Mutating an antibody Fv against bacterial arsenate reductase

Target, arsenate reductase: MLTVYGISNCDTIKKTLNWLKSNQMEFLFHDYKKQGVSRETIENWLSQTDWTTLVNKAGTTFKALSDEQKAAIVDSQSALELMLEKPSLIKRPVIENSGKIVKIGWKPEGL

Starting Fv: VH: EVQLQQSGPELVKPGASVKVSCKASGYNIDDSVIYWVKQNHGESLEWIAYILPPFDSSFYNQKFQGKATVTLDKSSSTAFMHLNSLTSEDSAVYYCARGKDSLDFWGQGTLVTVSA VL: QAVVTQESALTTSPGETVTLTCRSSTGAVMESNGVNWVQEKPDHLFSGLIGVSNKRAPGVPARFSGSLTGDKAVLTITGAQTEDEAIYFCALVYKNHRVFGGGTKLTVL

Folding the sequences together gives this model.
């Protein structure tokens, strides 16, 4: 089962979901803002990829962090705690198939 | 014109491996799921695997897990299927097809013959 | 495992209407099963005929139509022609897993 994690009003997420629908792919959608993200989910991702791959340093949420907050993010554990507190820091989409990461951060063709 | 051009027939010995290619043209390869299908001796079709091109991801029919590995080279718009440890039961015609609303376009097929 | 069942062979004549059926072992065939009909002509020439929501693929003659009737999917050829002699496969989707039927060999005499 494919699961897409992201934010429903994001253009990239809309395009991702539309691509899956137009190709007759069944999926679940998990909205970071409406549902949050569990510690177990983020821990599962960190077992498969580096925390620097998950954190969206280019987004407004990261840029709004203080210098002290940015300096505190030094390993997977500190990144985990921040992502739990501020799920908007997580790259979108994160796509998994039955717990396995399929893709992190993707822009559809046609920008 | 949408076209899926497959590599030519393969005659190999048991235990060997084969790599079948499928070059897509006439459309953006990121637009559609790519399927690999086996046509068994005499007619029946089995789904082997599919590729979601935008995500660089491959999914397999459990029956072919460990037998087939599918990949995509976007720079050449070419999908590949690698079959390992071949036996006579792997002798078949193999197809790539694209799937969106329908399985509208198919490759011409690649005959794989495994013979001692 | 889901099994998709089709008639093994049918015979018709030019100008006649013929129907091919596609059944699922899991129950009634529904819109969510993403029914596809594919034609195999001699020398392994595969092409799509009917796709999702029974939409005809581009360039497919109007004599081909798909429907969901009762608990099965149906391909109808209205006014069969000699060039329609082929093998017809249906395919159903179960949670991103595609299953093909055994194919129906249509003879047009």
């Amino acid at each position: 089962m494919l699961t897409v994690y992201g934010i429903s009003n994001c253009d990239t997420i809309k395009k991702t979901l539309n691509w899956l629908k137009s190709n007759q792919m069944e999926f679940l959608f998990h909205d970071y803002k409406k549902q949050g993200v569990s510690r177990e989910t983020i821990e599962n991702w960190l077992s498969q990829t580096d925390w620097t791959t998950l954190v969206n340093k280019a987004g407004t949420t990261f840029k709004a962090l203080s210098d002290e907050q940015k300096a505190a993010i030094v390993d997977s554990q500190s990144a985990l705690e921040l992502m739990l507190e501020k799920p908007s820091l997580i790259k979108r989409p994160v796509i998994e198939n039955s717990g396995k990461i399929v893709k992190i951060g993707w822009k559809p063709e046609g920008l | 014109e949408v076209q899926l051009q497959q590599s030519g027939p393969e005659l190999v010995k048991p235990g060997a491996s084969v790599k079948v290619s499928c070059k897509a043209s006439g459309y953006n390869i990121d637009d559609s799921v790519i399927y690999w299908v086996k046509q068994n001796h005499g007619e029946s079709l089995e789904w082997i695997a599919y590729i979601l091109p935008p995500f660089d991801s491959s999914f397999y029919n459990q029956k072919f897990q460990g037998k087939a590995t599918v990949t995509l080279d976007k720079s050449s718009s070419t999908a590949f299927m690698h079959l390992n440890s071949l036996t006579s039961e792997d002798s078949a015609v193999y197809y790539c097809a694209r799937g969106k609303d329908s399985l509208d376009f198919w490759g011409q097929g690649t005959l794989v013959t495994v013979s001692a | 495992q889901a099994v998709v069942t089709q008639e093994s062979a049918l015979t018709t004549s030019p100008g006649e209407t013929v129907t091919l059926t596609c059944r699922s072992s899991t129950g009634a065939v529904m819109e969510s099963n993403g029914v596809n009909w594919v034609q195999e002509k001699p020398d392994h020439l595969f092409s799509g005929l009917i796709g999702v929501s029974n939409k005809r693929a581009p360039g497919v003659p109007a004599r081909f139509s798909g429907s969901l009737t009762g608990d099965k999917a149906v391909l109808t050829i209205t006014g069969a022609q000699t060039e329609d002699e082929a093998i017809y496969f249906c395919a159903l989707v179960y949670k991103n897993h595609r299953v093909f039927g055994g194919g129906t060999k249509l003879t047009v005499l």

The structures and binding outcomes described here all come from computation, not measurement. Binder residues carry HC (heavy chain) or LC (light chain), numbered sequentially along each chain; residues without a prefix are the target's.

The starting design sits on a helix bearing T16, W19, L20, S22 and N23, the loop that follows it, and nearby strands. In CDR-H2, HC L52, HC P53, HC P54 and HC F55 gather around W19, while HC Y50 lies against M25. HC D56 forms a salt bridge with K103, and HC F59 rests on L2, N97 and V102. CDR-H1 uses its backbone to hydrogen-bond to W19 and N23, and HC K100 in CDR-H3 leans on S22. The light chain meets the Q24–E26 loop through LC V52 and LC N96.

Trial 1. Consider HC S32→Y/F59→M, which is predicted to worsen binding. In CDR-H1, HC Y32 only grazes W19 and N23, as the serine did, so the added ring finds little use. In CDR-H2, HC M59 keeps L2 and N97 but gives up V102, and the bridge from HC D56 to K103 disappears. A flexible methionine may cover this patch less well than a flat ring, though either mutation could be responsible. Neither is kept.

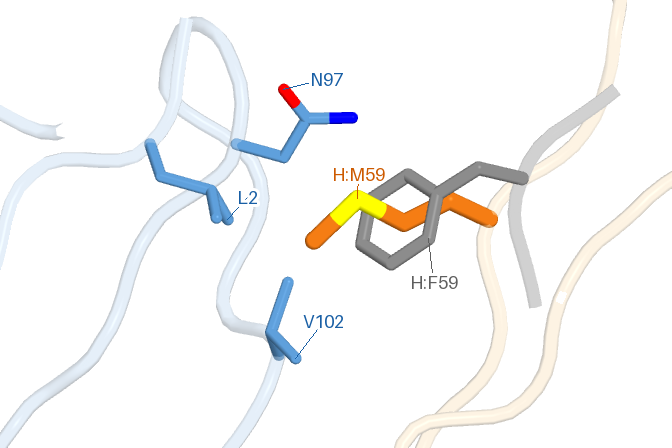
HC F59→M beside target L2, N97 and V102, with the old side chain gray, the new one orange and target residues blue. Here and below, any dashes link polar atoms that lie close in one sampled model; the text counts only contacts that most of the models share.

Trial 2. What LC V52→H/N96→H does to predicted binding is weaken it. In CDR-L2, the valine simply lay against Q24, whereas LC H52 contacts both S22 and Q24 and hydrogen-bonds to each. In CDR-L3, however, LC H96 merely brushes E26, losing the asparagine's packing on M25 and its hydrogen bond to the E26 backbone. The heavy chain gains bonds to E109 and K103, but CDR-H1 loses those to N23. The new polar contacts apparently do not repay the losses, and the starting design stands.

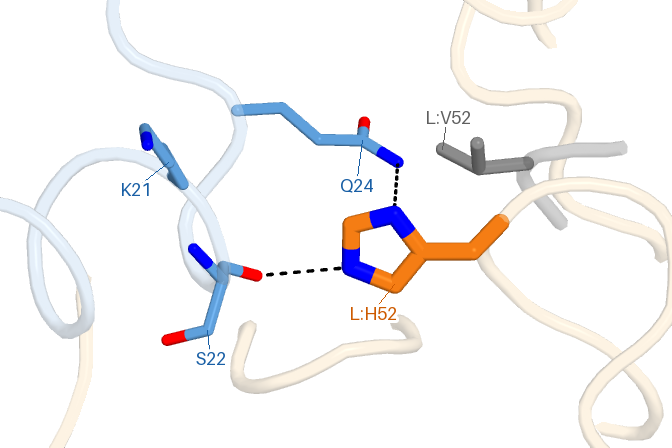
LC V52→H with target K21, S22 and Q24.

Trial 3. With LC N96→M, the modelled complex seems far more loosely bound. The variant cannot be placed reliably on the target, so there are no new contacts to read. Methionine lacks the amide with which asparagine bonds to the E26 backbone. Together with the histidine in trial 2, this suggests that the position needs a compact polar group of the right reach. The asparagine stays.

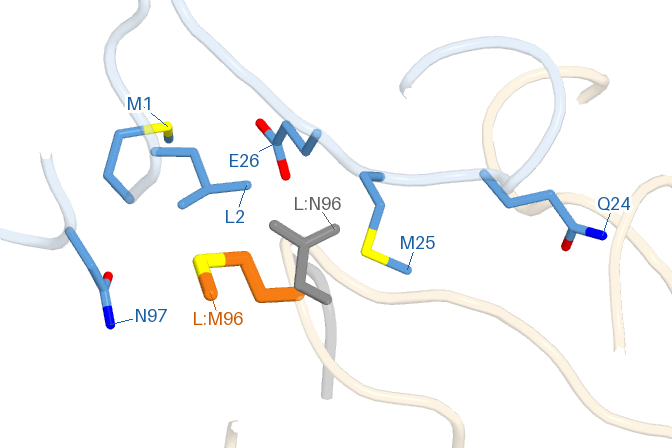
LC N96→M with target M1, L2, Q24, M25, E26 and N97.

Trial 4. Once HC D56→S is in the sequence, predicted affinity is about the same. The serine in CDR-H2 makes no lasting contact, so the salt bridge to K103 is gone, and HC F55 also slips off L20. The bridge seems to be worth little, perhaps because water solvates these charges about as well as they satisfy each other. With nothing gained, the mutation is not carried forward.

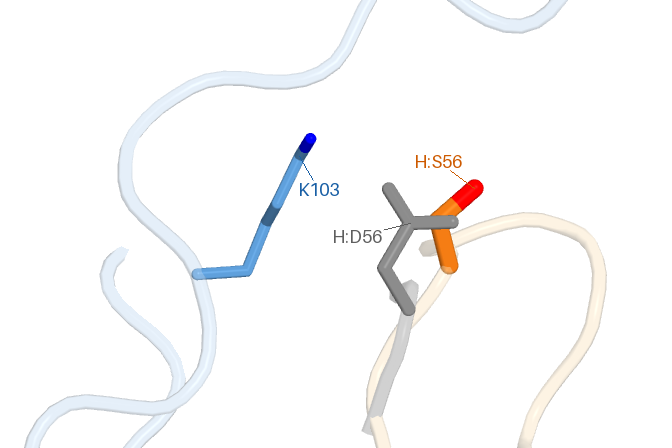
HC D56→S with target K103.

Trial 5. HC D30→N makes predicted binding stronger. This CDR-H1 residue hydrogen-bonds to W19 through its backbone both before and after, so the contacts do not explain the gain. One possibility is that replacing a carboxylate with a neutral amide of similar shape eases repulsion from nearby E109. This variant becomes the best design so far.

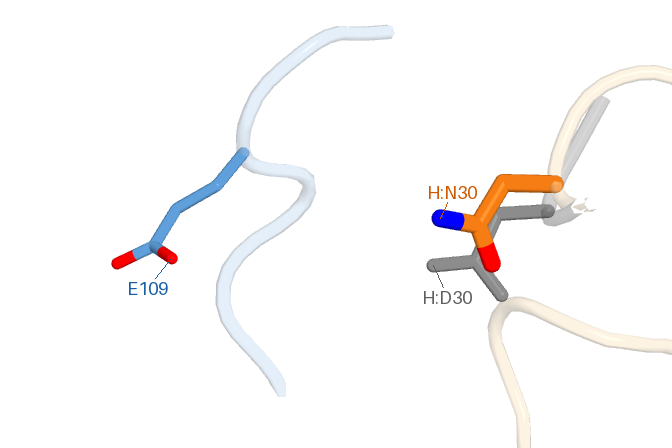
HC D30→N with target E109.

Trial 6. In the HC P54→E variant, computed recognition of the target is much poorer than in the best design so far. The proline in CDR-H2 packed against W19 and W106. Glutamate still touches both, and adds a salt bridge to K103 and hydrogen bonds to K103 and W106. Yet CDR-H1 pays for it: HC N30 and HC D31 lose their backbone bonds to W19 and N23, and HC V33 leaves W19. Proline's rigid, nonpolar ring probably sets the loop against the tryptophans in a way that a flexible, charged side chain cannot. The mutation is dropped.

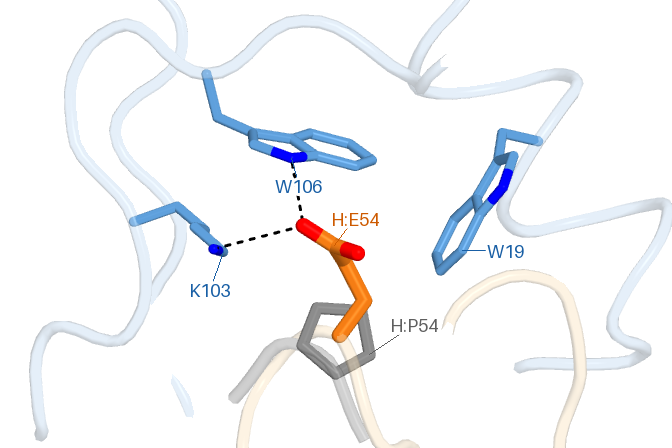
HC P54→E with target W19, K103 and W106, the old binder laid onto the new pose.

Trial 7. Consider LC N33→L, which is expected to improve binding. The asparagine in CDR-L1 had no persistent contact, while the leucine packs against M25 and E26, a plausible fit for a nonpolar side chain beside methionine. The heavy chain adjusts too: HC V33 reaches M25, and the backbones of HC D31 and HC D101 bond to W19 and S22 respectively. HC F55 leaves L20 and HC K100 loosens from S22. LC L33 joins HC N30 in the best design so far.

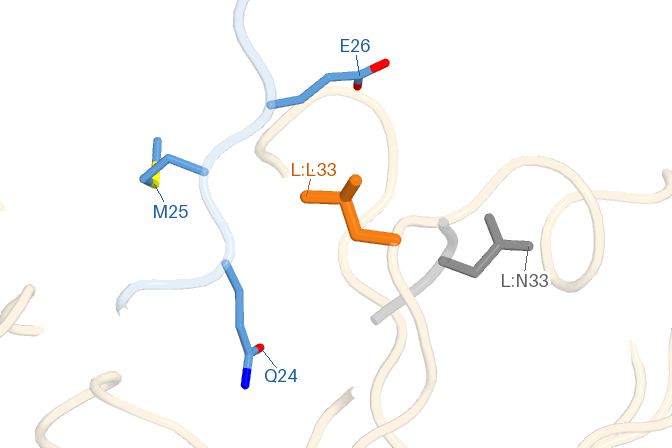
LC N33→L with target Q24, M25 and E26, the old binder laid onto the new pose.

Trial 8. What LC V93→M does to computed binding is weaken it. The valine in CDR-L3 sits against Q24, but the longer methionine hardly reaches it. Its neighbours suffer as well, as LC R98 loses a hydrogen bond to Q24, LC L33 leaves E26 and HC D31 loses its bond to W19. A long, unbranched chain seems to disturb a space that valine fits, so valine is retained.

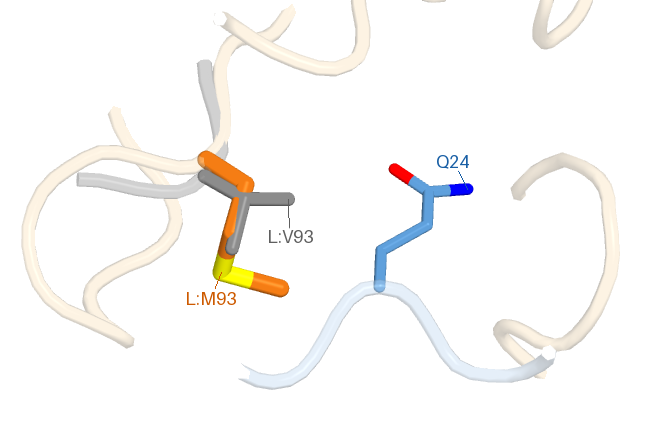
LC V93→M with target Q24.

Trial 9. With HC P53→T/LC R98→K, the predicted complex seems much more loosely bound. LC K98 in CDR-L3 preserves the arginine's hydrogen bond to Q24. HC T53 in CDR-H2 gives up the proline's contact with W19, CDR-H1 loses backbone bonds to W19 and N23, and HC F55 trades T16 for V102. This points toward the lost proline, although the two mutations are not separated. Both are discarded.

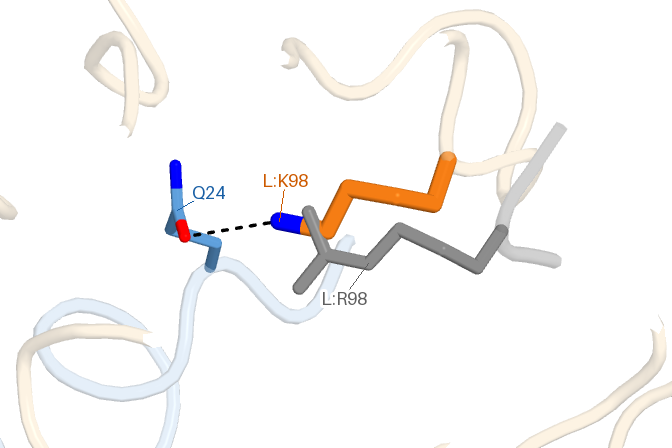
LC R98→K with target Q24.

Trial 10. Once LC V93→S is in the sequence, expected affinity is lower. Serine makes only glancing contact with Q24, where valine packed against it, and no other contact changes. Since both a longer and a smaller replacement fare worse, valine's compact, branched shape is probably what suits this spot. It stays.

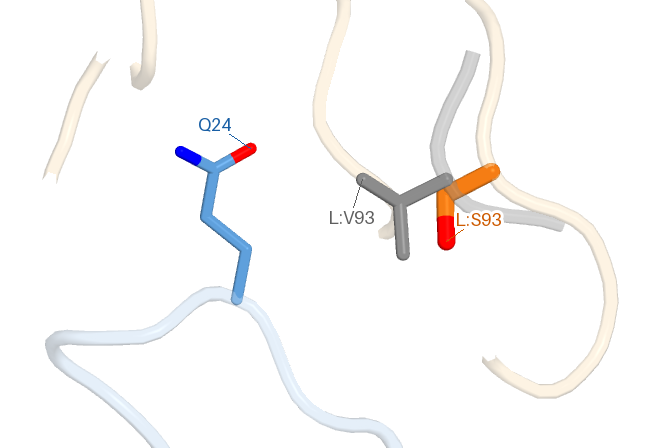
LC V93→S with target Q24.

Trial 11. HC P54→E/LC R98→H makes modelled binding far weaker. The glutamate again bridges to K103 and bonds to W106, and CDR-H1 again loses backbone bonds to W19 and N23, even as HC F55 picks up L2, L20 and V102. LC H98, shorter than arginine, no longer hydrogen-bonds to Q24. The glutamate alone brought a large drop in trial 6, so the histidine's share is unclear. Neither is adopted.

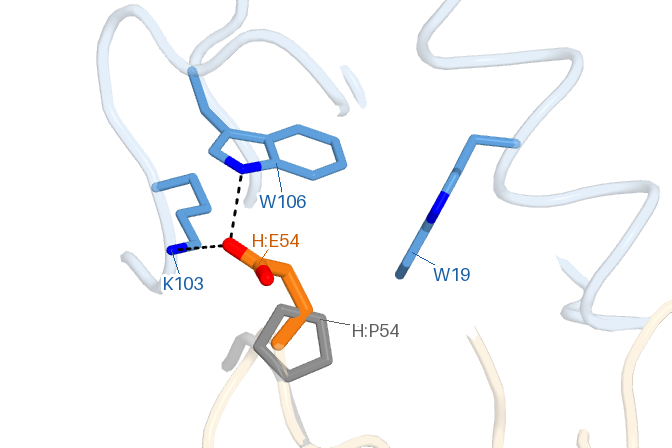
HC P54→E with target W19, K103 and W106, the old binder laid onto the new pose.

Trial 12. In the HC P54→D/D101→Y variant, predicted recognition is far poorer than in the best design so far. No dependable binding geometry emerges. Previously, HC P54 lay against W19 and W106, and HC D101 in CDR-H3 made a backbone-to-backbone bond with S22. The result fits the idea that an acid is a poor substitute for this proline, but the bulky tyrosine may also contribute. The pair is set aside.

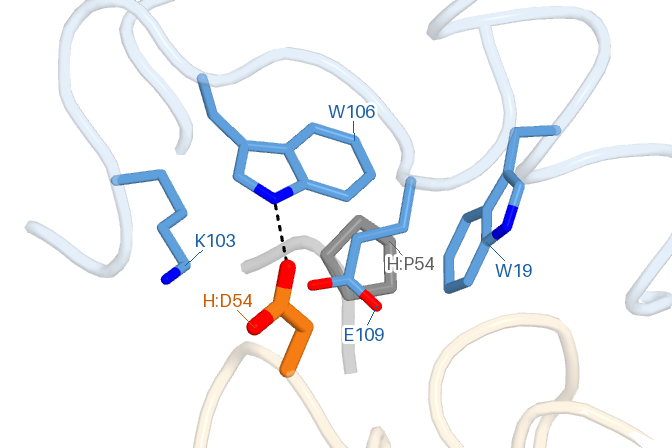
HC P54→D with target W19, K103, W106 and E109.

Trial 13. Consider HC Y50→G/S57→K, which is predicted to worsen binding greatly. Again the Fv finds no trustworthy placement. Both positions are in CDR-H2: glycine removes the ring that covered M25, and lysine replaces a serine that skimmed V102, bringing positive charge toward K103. Either could be costly, and neither is kept.

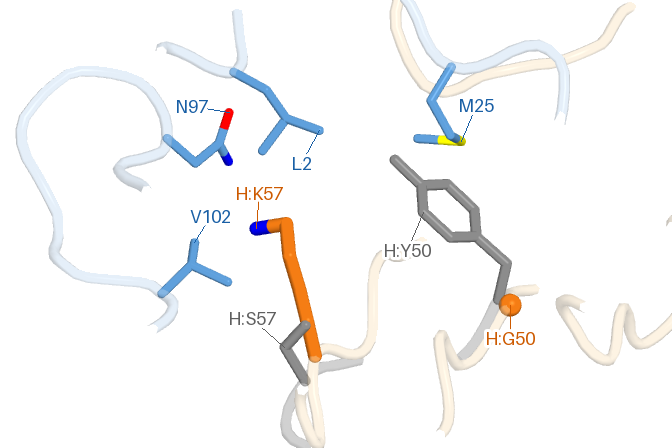
HC Y50→G/S57→K with target L2, M25, N97 and V102, the variant laid onto the earlier design's pose.

Trial 14. What HC S57→L/K100→P does to predicted binding is strengthen it. HC L57 packs against V102 and K103, where the serine scarcely reached V102. In CDR-H3, HC P100 settles against N23, whereas the lysine only brushed S22 and N23. HC P54 trades its packing on W106 for L111 and a backbone bond with E109, and HC F55 leaves I95 while its backbone bonds to K103. HC D31 loses its bond to W19. Both mutations turn marginal contacts into nonpolar packing, which may explain the gain, but the credit cannot be divided. Both enter the best design so far.

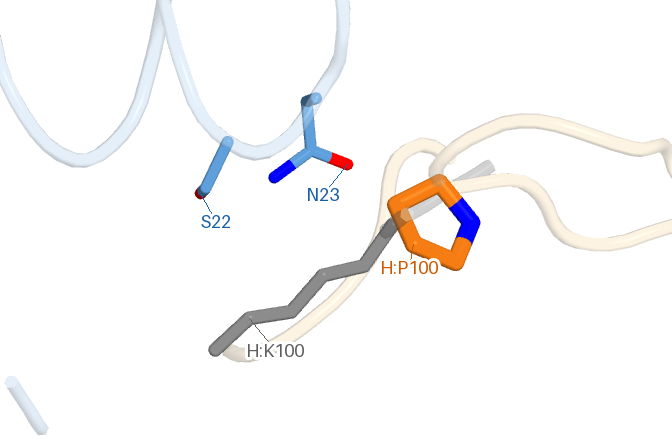
HC K100→P with target S22 and N23.

Trial 15. With HC L52→W, the computed complex seems far more loosely bound. The leucine in CDR-H2 fits against both W19 and M25, and with tryptophan there the model offers no convincing complex. The indole is probably too large for a space hemmed in by those side chains. Leucine is retained.

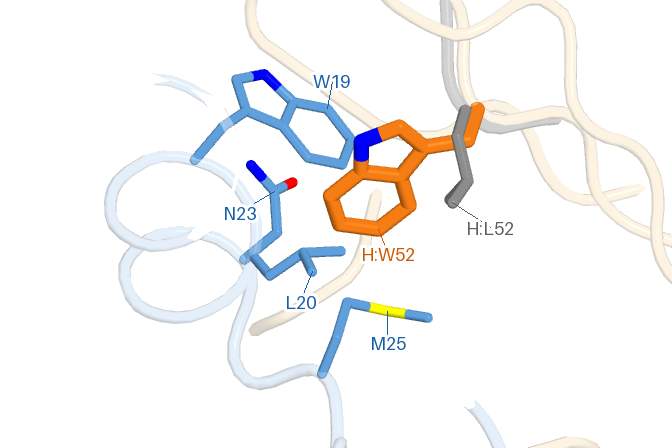
HC L52→W with target W19, L20, N23 and M25, the variant laid onto the earlier design's pose.

The best design overall comes from trial 14 and carries HC D30→N/S57→L/K100→P and LC N33→L. It is predicted to bind far better than the start, and its interface is modelled with confidence.

Final Fv: VH: EVQLQQSGPELVKPGASVKVSCKASGYNINDSVIYWVKQNHGESLEWIAYILPPFDLSFYNQKFQGKATVTLDKSSSTAFMHLNSLTSEDSAVYYCARGPDSLDFWGQGTLVTVSA VL: QAVVTQESALTTSPGETVTLTCRSSTGAVMESLGVNWVQEKPDHLFSGLIGVSNKRAPGVPARFSGSLTGDKAVLTITGAQTEDEAIYFCALVYKNHRVFGGGTKLTVL

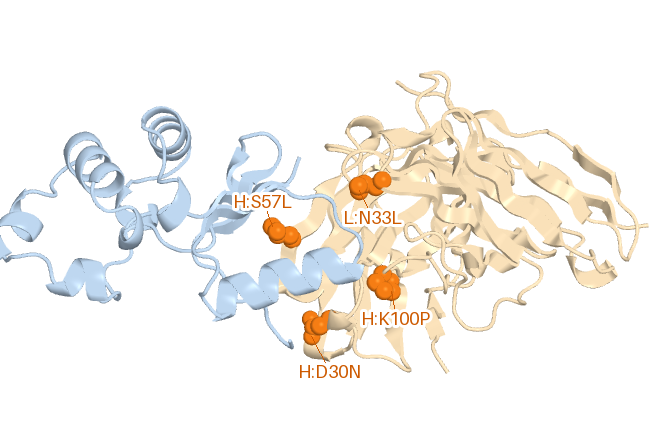
The whole final complex, with the target pale blue, the binder pale orange and side chains that differ from the start as orange spheres.

The predictions favor a binder that wraps W19, M25 and the W106–L111 loop in closely fitting, largely nonpolar side chains: HC Y50, HC L52, HC P53, HC P54 and HC F55. CDR-H1 should keep its backbone bonds to W19 and N23, with neutral asparagine preferred to aspartate at HC 30. Leucine at HC 57, against V102 and K103, is favored together with proline at HC 100, against N23, while HC F59 covers L2 and N97. Along Q24–E26, the predictions favor a compact valine at LC 93 and an asparagine at LC 96 that can bond to the target's backbone. They also favor leucine at LC 33, although it is not among the main contacts in the final model.

They argue against extra bulk at HC 52, an acid at HC 54 and methionine at LC 93 or LC 96, and less conclusively against removing HC Y50 or HC P53. A salt bridge to K103 appears dispensable, and is not worth gaining at the expense of the fit around W19 and N23.